Scientist: The target is a MarR-type helix-turn-helix protein from Bacillales, or one domain of it.

Its sequence is: MPGGSRLSEVERLYVELQRKISAEWSRQLDRLLSGSQAAILSKLDAAGPQRISALADRLSVTPGAVTSLCDKLIAGGYAFRTRDDDDRRVVYLEITDRGREVLRQYRDEVKRVVEEAFAGLPEEETEHLARIFRHILSNLEKPKE

The starting minibinder is: SAEEEARRQLREFLDMKDILKPLLEEEGSGKAYLIFALAFLKFILGGPAPTPEMREQAIRAFREMADIYERNR

Backbone model:
């Protein structure tokens, strides 16, 4: 019997939990938007039109990757390109009303997935888990060799 | 490459922060925080090893969300 069998069981349950949550997340959410699409639309909704170059920087992605994401959003009717009135070389992405609608649907589904994942868990147990993760975060913030 | 896959996984993790942050800020959702914590551990422990820079980015993102959760408890 392994001396660390309790930790091994926690690791095994963690892996299975990750798999099940990820599968539910994909099943419920990816049919609406990818995570990257939702992140872009969230920024546009909150801050208004954004330069495509600024989106690339914010998302830490290549210009080609952000262009592909923007093209998908435009093809879905969720965003459109505009050009700056003063410098037509500057291209912005703007959210449409349909984009705001799909973003709201996405956020509602996020709430549903979150609530279902932890249904029946008392708040006391939620706080215990938060303390455990805070401890783990503290360990990970120490420098690595 | 393993570094390209780690960078892709970091992007997915950082996108999840942006998705879940309003639930923490507006509703104080401990459940959203815990889902984010699970995603953090998946990134740190479950895939190709991140570079030190990627690891730092992930830790900063998790600290930000932990601070929001604590403020709204």
């Amino acid at each position: 019997m392994p001396g660390g069998s309790r930790l091994s069981e926690v690791e095994r349950l963690y892996v299975e939990l990750q798999r099940k949550i990820s599968a539910e997340w994909s099943r419920q959410l990816d049919r609406l938007l990818s995570g990257s699409q939702a992140a872009i639309l969230s920024k546009l909704d909150a801050a208004g039109p954004q330069r495509i170059s600024a989106l690339a920087d914010r998302l830490s992605v290549t210009p080609g990757a952000v262009t592909s994401l923007c093209d998908k959003l435009i093809a879905g009717g969720y965003a459109f390109r505009t050009r700056d009135d003063d410098d037509r070389r500057v291209v912005y992405l703007e959210i449409t009303d349909r984009g705001r609608e799909v973003l709201r649907q996405y956020r509602d589904e996020v709430k549903r997935v979150v609530e279902e994942a932890f249904a029946g868990l008392p708040e006391e147990e939620t706080e215990h888990l938060a303390r455990i993760f805070r401890h783990i975060l503290s360990n990970l913030e120490k420098p690595k060799e | 490459s393993a570094e390209e896959e780690a960078r892709r996984q970091l992007r997915e993790f950082l996108d999840m922060k942006d998705i879940l942050k309003p639930l923490l800020e507006e509703e104080g959702s401990g459940k959203a925080y815990l889902i984010f914590a699970l995603a953090f551990l998946k990134f740190i422990l479950g895939g190709p090893a991140p570079t030190p820079e990627m690891r730092e980015q992930a830790i900063r993102a998790f600290r930000e969300m932990a601070d929001i959760y604590e403020r709204n408890r």

What is the site like?

Colleague: It is mostly helical, with hydrophobic target residues such as W25, V114, F118 and F133 alongside charged ones such as K111 and R134. The binder meets it with three helices. All the structures and binding effects here are computed, not measured.

Scientist: The starting sequence is our working design, then. What do K31Y and L38F do in the binder's second helix?

Colleague: K31 lies against target F118 and forms a salt bridge with E115, while L38 touches target Y14 and L17. The pair ranks about the same and is not kept. Y31 adds target V114 and T126, and F38 reaches F118 and F133, but these gains may just offset losses such as the salt bridge.

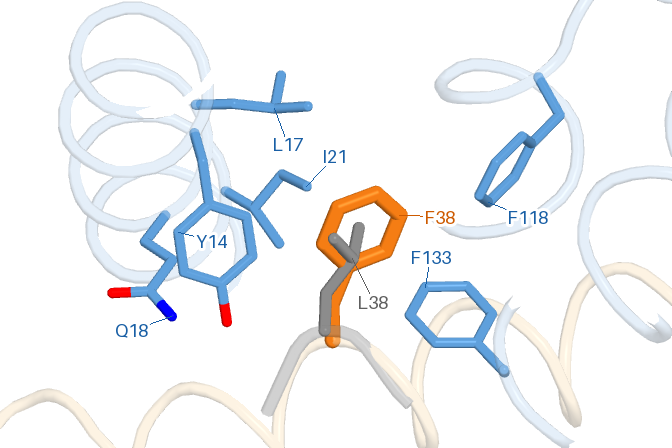
L38F near target Y14, F118 and F133, with the old side chain gray, the new one orange and target residues blue. Throughout, dashed lines are the polar contacts of just the one model drawn; only those that persist from model to model count as bonds in the text.

Scientist: What about A32Y in the second helix with A66L in the third?

Colleague: These alanines only graze target V114 and L137, respectively. The variant is predicted to bind more tightly and becomes the working design. Y32 rests on target K111 and V114, and L66 on R134. Larger side chains probably fill space the alanines leave open, though either substitution could be responsible.

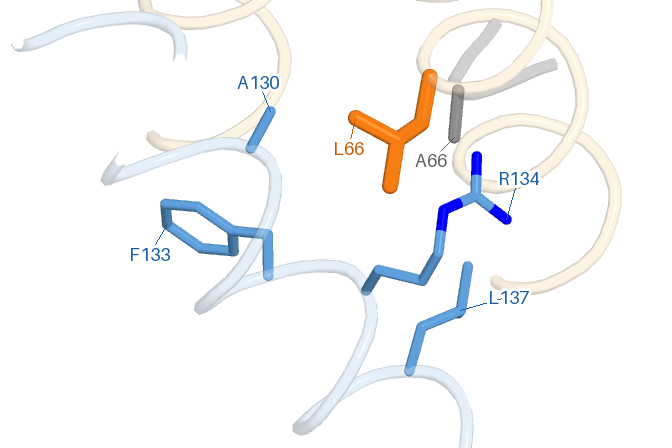
A66L beside target A130, F133, R134 and L137.

Scientist: How do L23N and L38V fare together?

Colleague: L23, in the first helix, sits against target R107, V110 and K111. L38 touches target Y14 and L17, and has a backbone hydrogen bond with Y14. This trial ranks lower. N23 hardly reaches the target, while V38 shifts to Q18 and I21 and loses that bond. Both replacements may cover the surface less well than leucine.

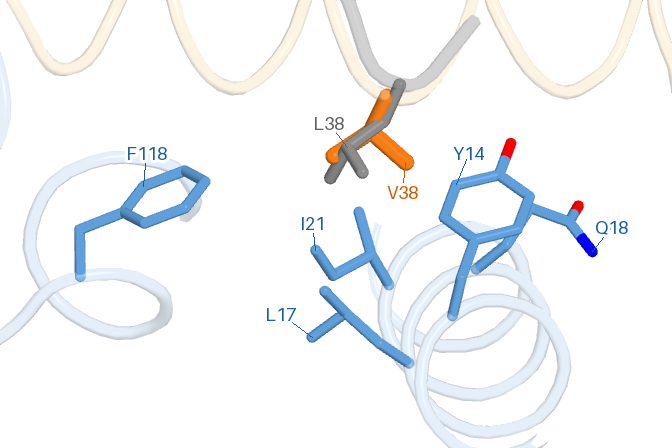
L38V among target Y14, L17, Q18 and I21.

Scientist: And L20K, in the first helix?

Colleague: In the working design, L20 makes only light contact with target W25 and V110. With lysine, the design is predicted to bind far more weakly. K20 does lie against W25, so the cost may come from placing a charge in hydrophobic surroundings, or from disturbing the binder's own packing.

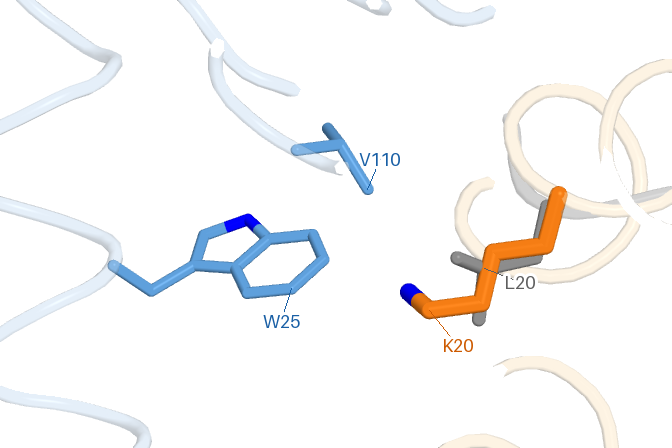
L20K next to target W25 and V110.

Scientist: What happens with F40Y in the second helix?

Colleague: F40 leans on target L140. The ranking is essentially unchanged, so phenylalanine stays. Y40 meets target L137 instead, apparently trading one hydrophobic contact for a similar one.

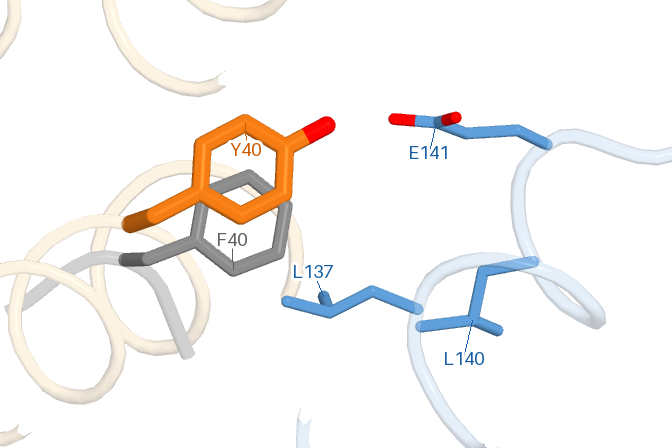
F40Y near target L137, L140 and E141.

Scientist: Suppose K31V is combined with Y32D.

Colleague: Here K31 touches target F118, and Y32 covers K111 and V114. That combination ranks far lower. V31 contacts target V114 and F118, but D32 only brushes V114. Replacing a broad ring with a short, charged group beside a hydrophobic patch is a plausible cause, although the trial does not isolate it.

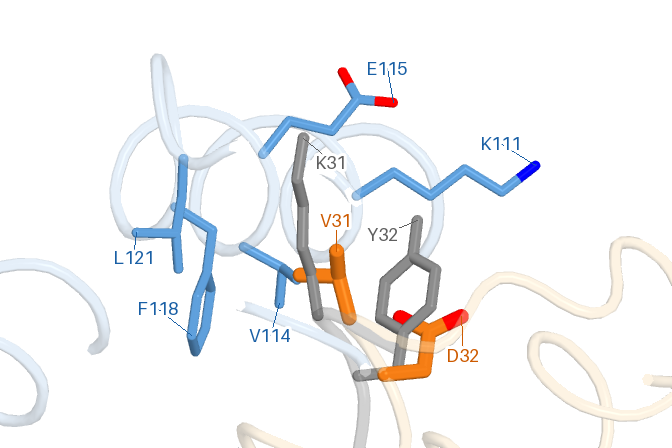
K31V and Y32D beside target K111, V114, E115 and F118.

Scientist: What does E70I do in the third helix?

Colleague: E70 forms a salt bridge with target R134. The substitution weakens predicted binding. I70 scarcely touches the arginine and cannot pair with its charge, so the missing bridge is the likely reason.

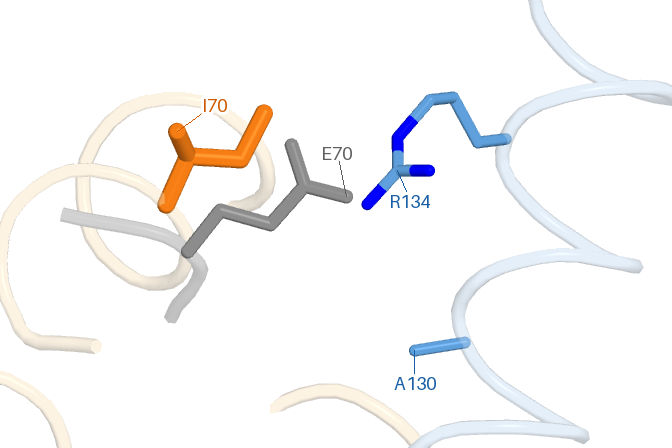
E70I near target A130 and R134.

Scientist: How about two tryptophans, L41W and D67W?

Colleague: L41 nestles against target Y14 and F133, and D67 also pairs with target R134. The variant ranks below the working design. W41 contacts target E11, Y14 and I136 but leaves F133, and W67 finds no lasting partner. The lost charge pair, a poor fit of the bulky ring at 41, or both could explain it.

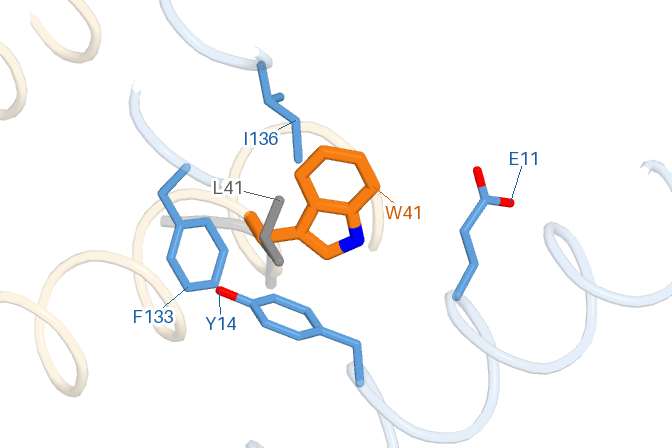
L41W among target E11, Y14, F133 and I136.

Scientist: What comes of Y32M with A37G, both in the second helix?

Colleague: Y32 rests on target K111 and V114, and A37 on F133. Tighter binding is predicted, and both substitutions enter the working design. M32 keeps the same partners, while G37 has little contact with F133. Elsewhere, binder L34, L38 and L66 gain target A130, F133 and L137, respectively. A flexible methionine and a smaller residue at 37 may let the helices settle more snugly, but their effects cannot be separated.

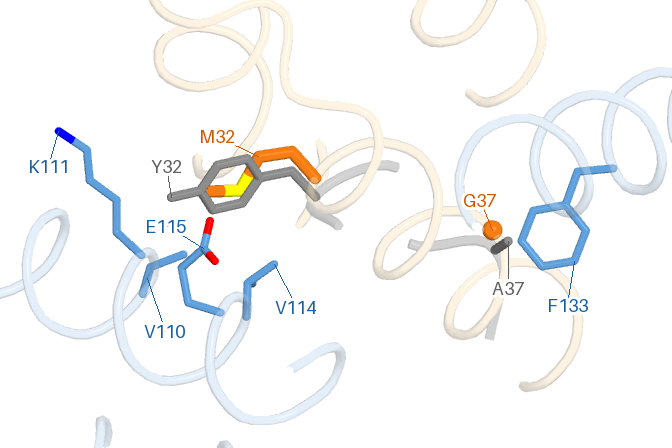
Y32M and A37G with target K111, V114 and F133.

Scientist: From there, what about Y33L and L45F?

Colleague: Y33 lies on target A130 and F133, whereas L45 has no consistent target contact. The result ranks about level, and neither is carried forward. L33 keeps only A130, and F45 just skims target L140. This suggests that the ring at 33 is dispensable and that position 45 is peripheral.

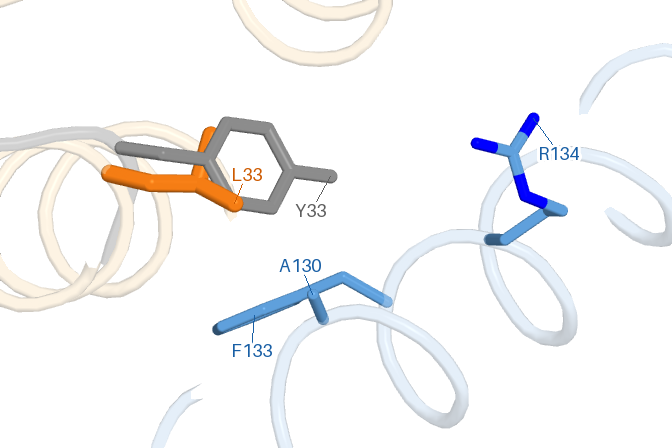
Y33L beside target A130, F133 and R134.

Scientist: And D18E paired with L66W?

Colleague: D18, in the first helix, touches target A39, makes a backbone hydrogen bond with S42 and pairs with R58. L66 contacts target R134 and L137. Predicted binding hardly moves, so the working design stands. W66 lies on target A130 and R134, while binder positions 18, 27 and 70 lose their salt bridges. The larger ring may compensate, but the contacts do not settle that.

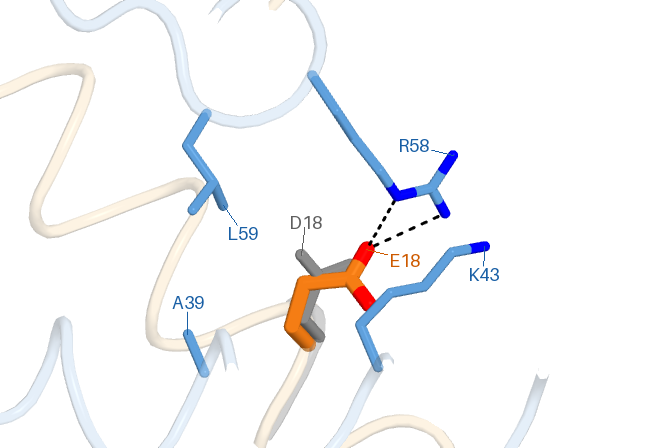
D18E, from the paired substitution, near target A39 and R58.

Scientist: What does D18E do alone?

Colleague: It replaces the same aspartate against target A39, S42 and R58. Again the rank is similar, and D18 stays. This time E18 retains all those partners, including the salt bridge, so either length of acidic side chain seems to fit.

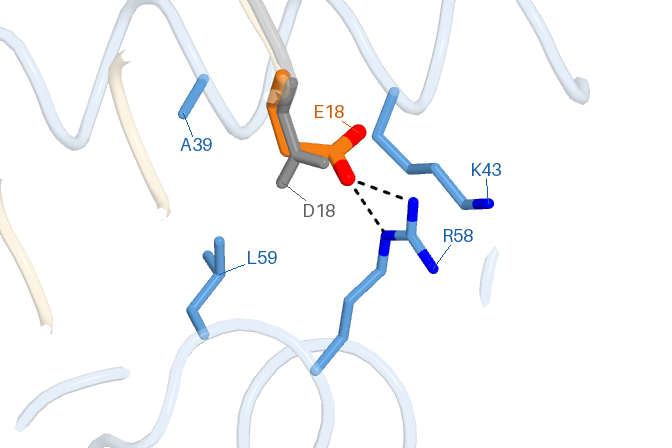
D18E alone, with target A39, K43, R58 and L59.

Scientist: What if K42E reverses a charge in the second helix?

Colleague: K42 touches target Q18, hydrogen-bonds to S22 and has a backbone hydrogen bond with Y14. The glutamate version is predicted to bind more weakly. It keeps Y14 and Q18 but loses S22, suggesting that lysine's reach and hydrogen-donating tip suit this polar spot.

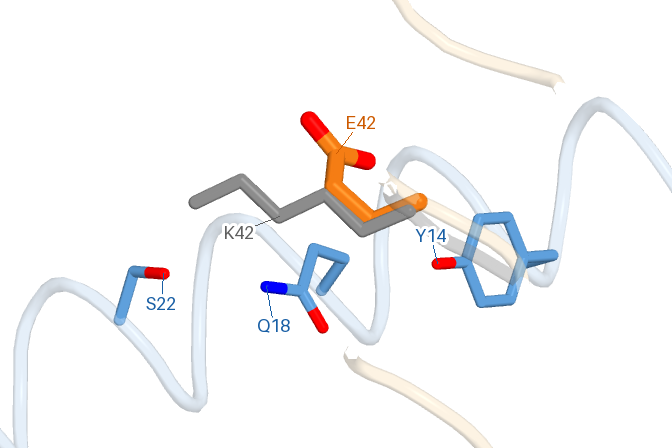
K42E beside target Y14, Q18 and S22.

Scientist: How does K31F compare?

Colleague: In this working design, K31 contacts target F118 and is salt-bridged to E115. The two designs rank about equally, so lysine remains. F31 spreads over target E115, F118 and T126. As with tyrosine earlier, ring packing may make up for the lost charge pair.

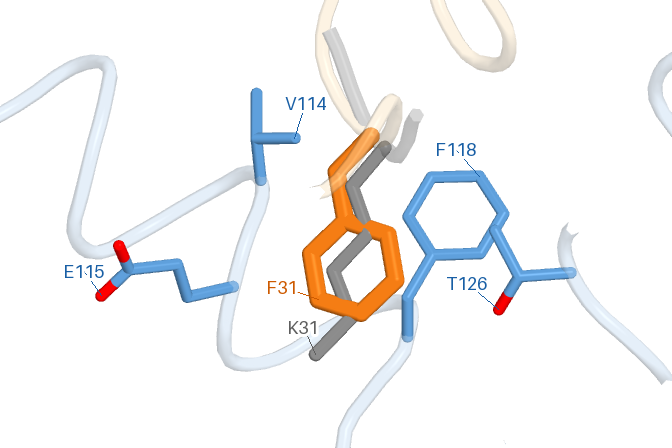
K31F near target E115, F118 and T126.

Scientist: And its neighbour, with G30I?

Colleague: G30 makes only glancing contact with target T126. The isoleucine variant ranks higher and becomes the working design. I30 lies across target T126, E127 and A130, and binder M32 gains V110. The new side chain probably covers helical surface that glycine leaves bare, outweighing the contacts that binder L38 loses with L17, and Y69 with A130.

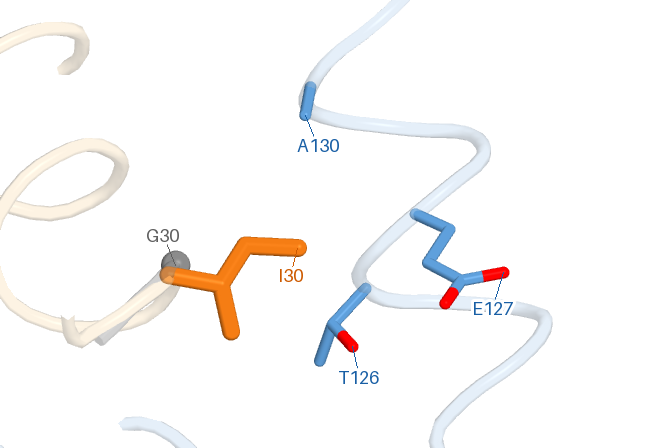
G30I against target T126, E127 and A130.

Scientist: What about exchanging isomers, with I19L and L38I?

Colleague: I19 touches target A38 and Y106. L38 now sits among target Y14, F118 and F133, with backbone hydrogen bonds to Y14 and Q18. Predicted binding is weaker after the exchange. L19 keeps its partners, but I38 retains only F133 and the bond to Y14. Isoleucine, like valine, branches close to the backbone, which may fit poorly at 38, though neither is tested alone.

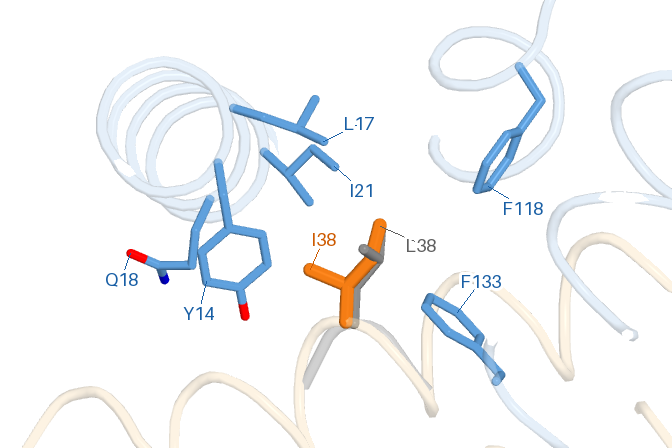
L38I among target Y14, Q18, F118 and F133.

Scientist: What does R11N do in the first helix?

Colleague: R11 rests against target L59 and the loop residue V61. There is no clear change in rank, and arginine stays. N11 hydrogen-bonds to the backbone of L59, perhaps balancing the packing it gives up.

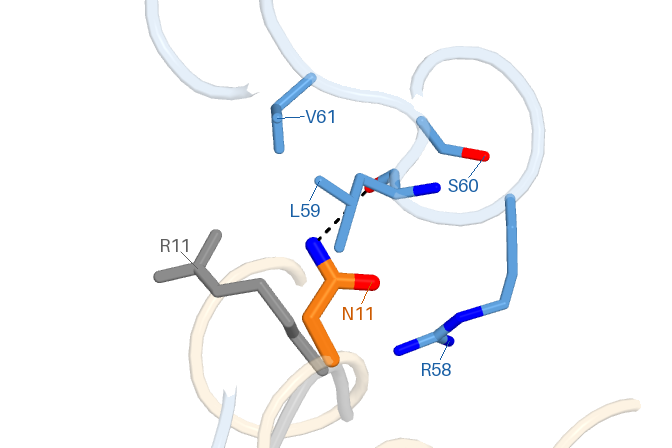
R11N near target L59, S60 and V61.

Scientist: Which design ranks highest overall?

Colleague: The one carrying G30I, A32M, A37G and A66L relative to the start. It is predicted to bind far more tightly than the starting design.

Its sequence is: SAEEEARRQLREFLDMKDILKPLLEEEGSIKMYLIFGLAFLKFILGGPAPTPEMREQAIRAFREMLDIYERNR

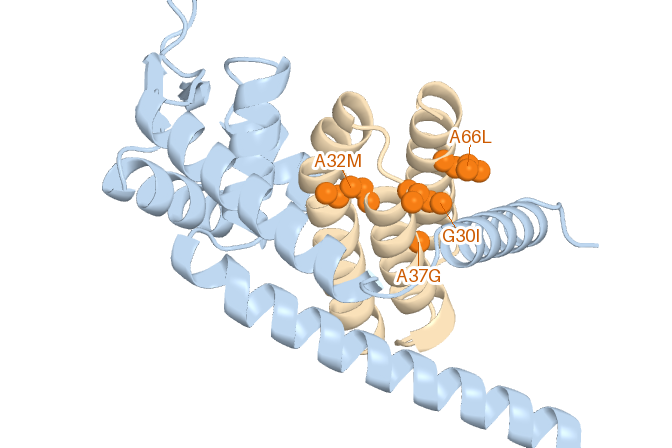
The final complex, with the target pale blue, the binder pale orange and the side chains that differ from the start as orange spheres.

Scientist: So what does this target want from a binder?

Colleague: The predictions favor a largely hydrophobic face on the second helix. That means isoleucine at 30 against target T126 and A130, a sizeable uncharged residue at 32 over V114, and L34, I35, L38 and L41 around the target's aromatic Y14, F118 and F133. Methionine at 32 is favored in combination with glycine at 37. The flanking helices add nonpolar side chains at 19, 20, 23 and 66.

Among polar contacts, they favor binder K42 reaching target S22, and an acid at 70 facing R134. Binder positions 11, 18, 31 and 40 each tolerate an alternative without clear gain.

The clearest things to avoid are lysine at 20 and aspartate at 32 combined with valine at 31. The predictions also disfavor reversing the charge at 42 or removing it at 70. Paired substitutions give less certain warnings against valine or isoleucine at 38, asparagine at 23, and tryptophans at 41 and 67.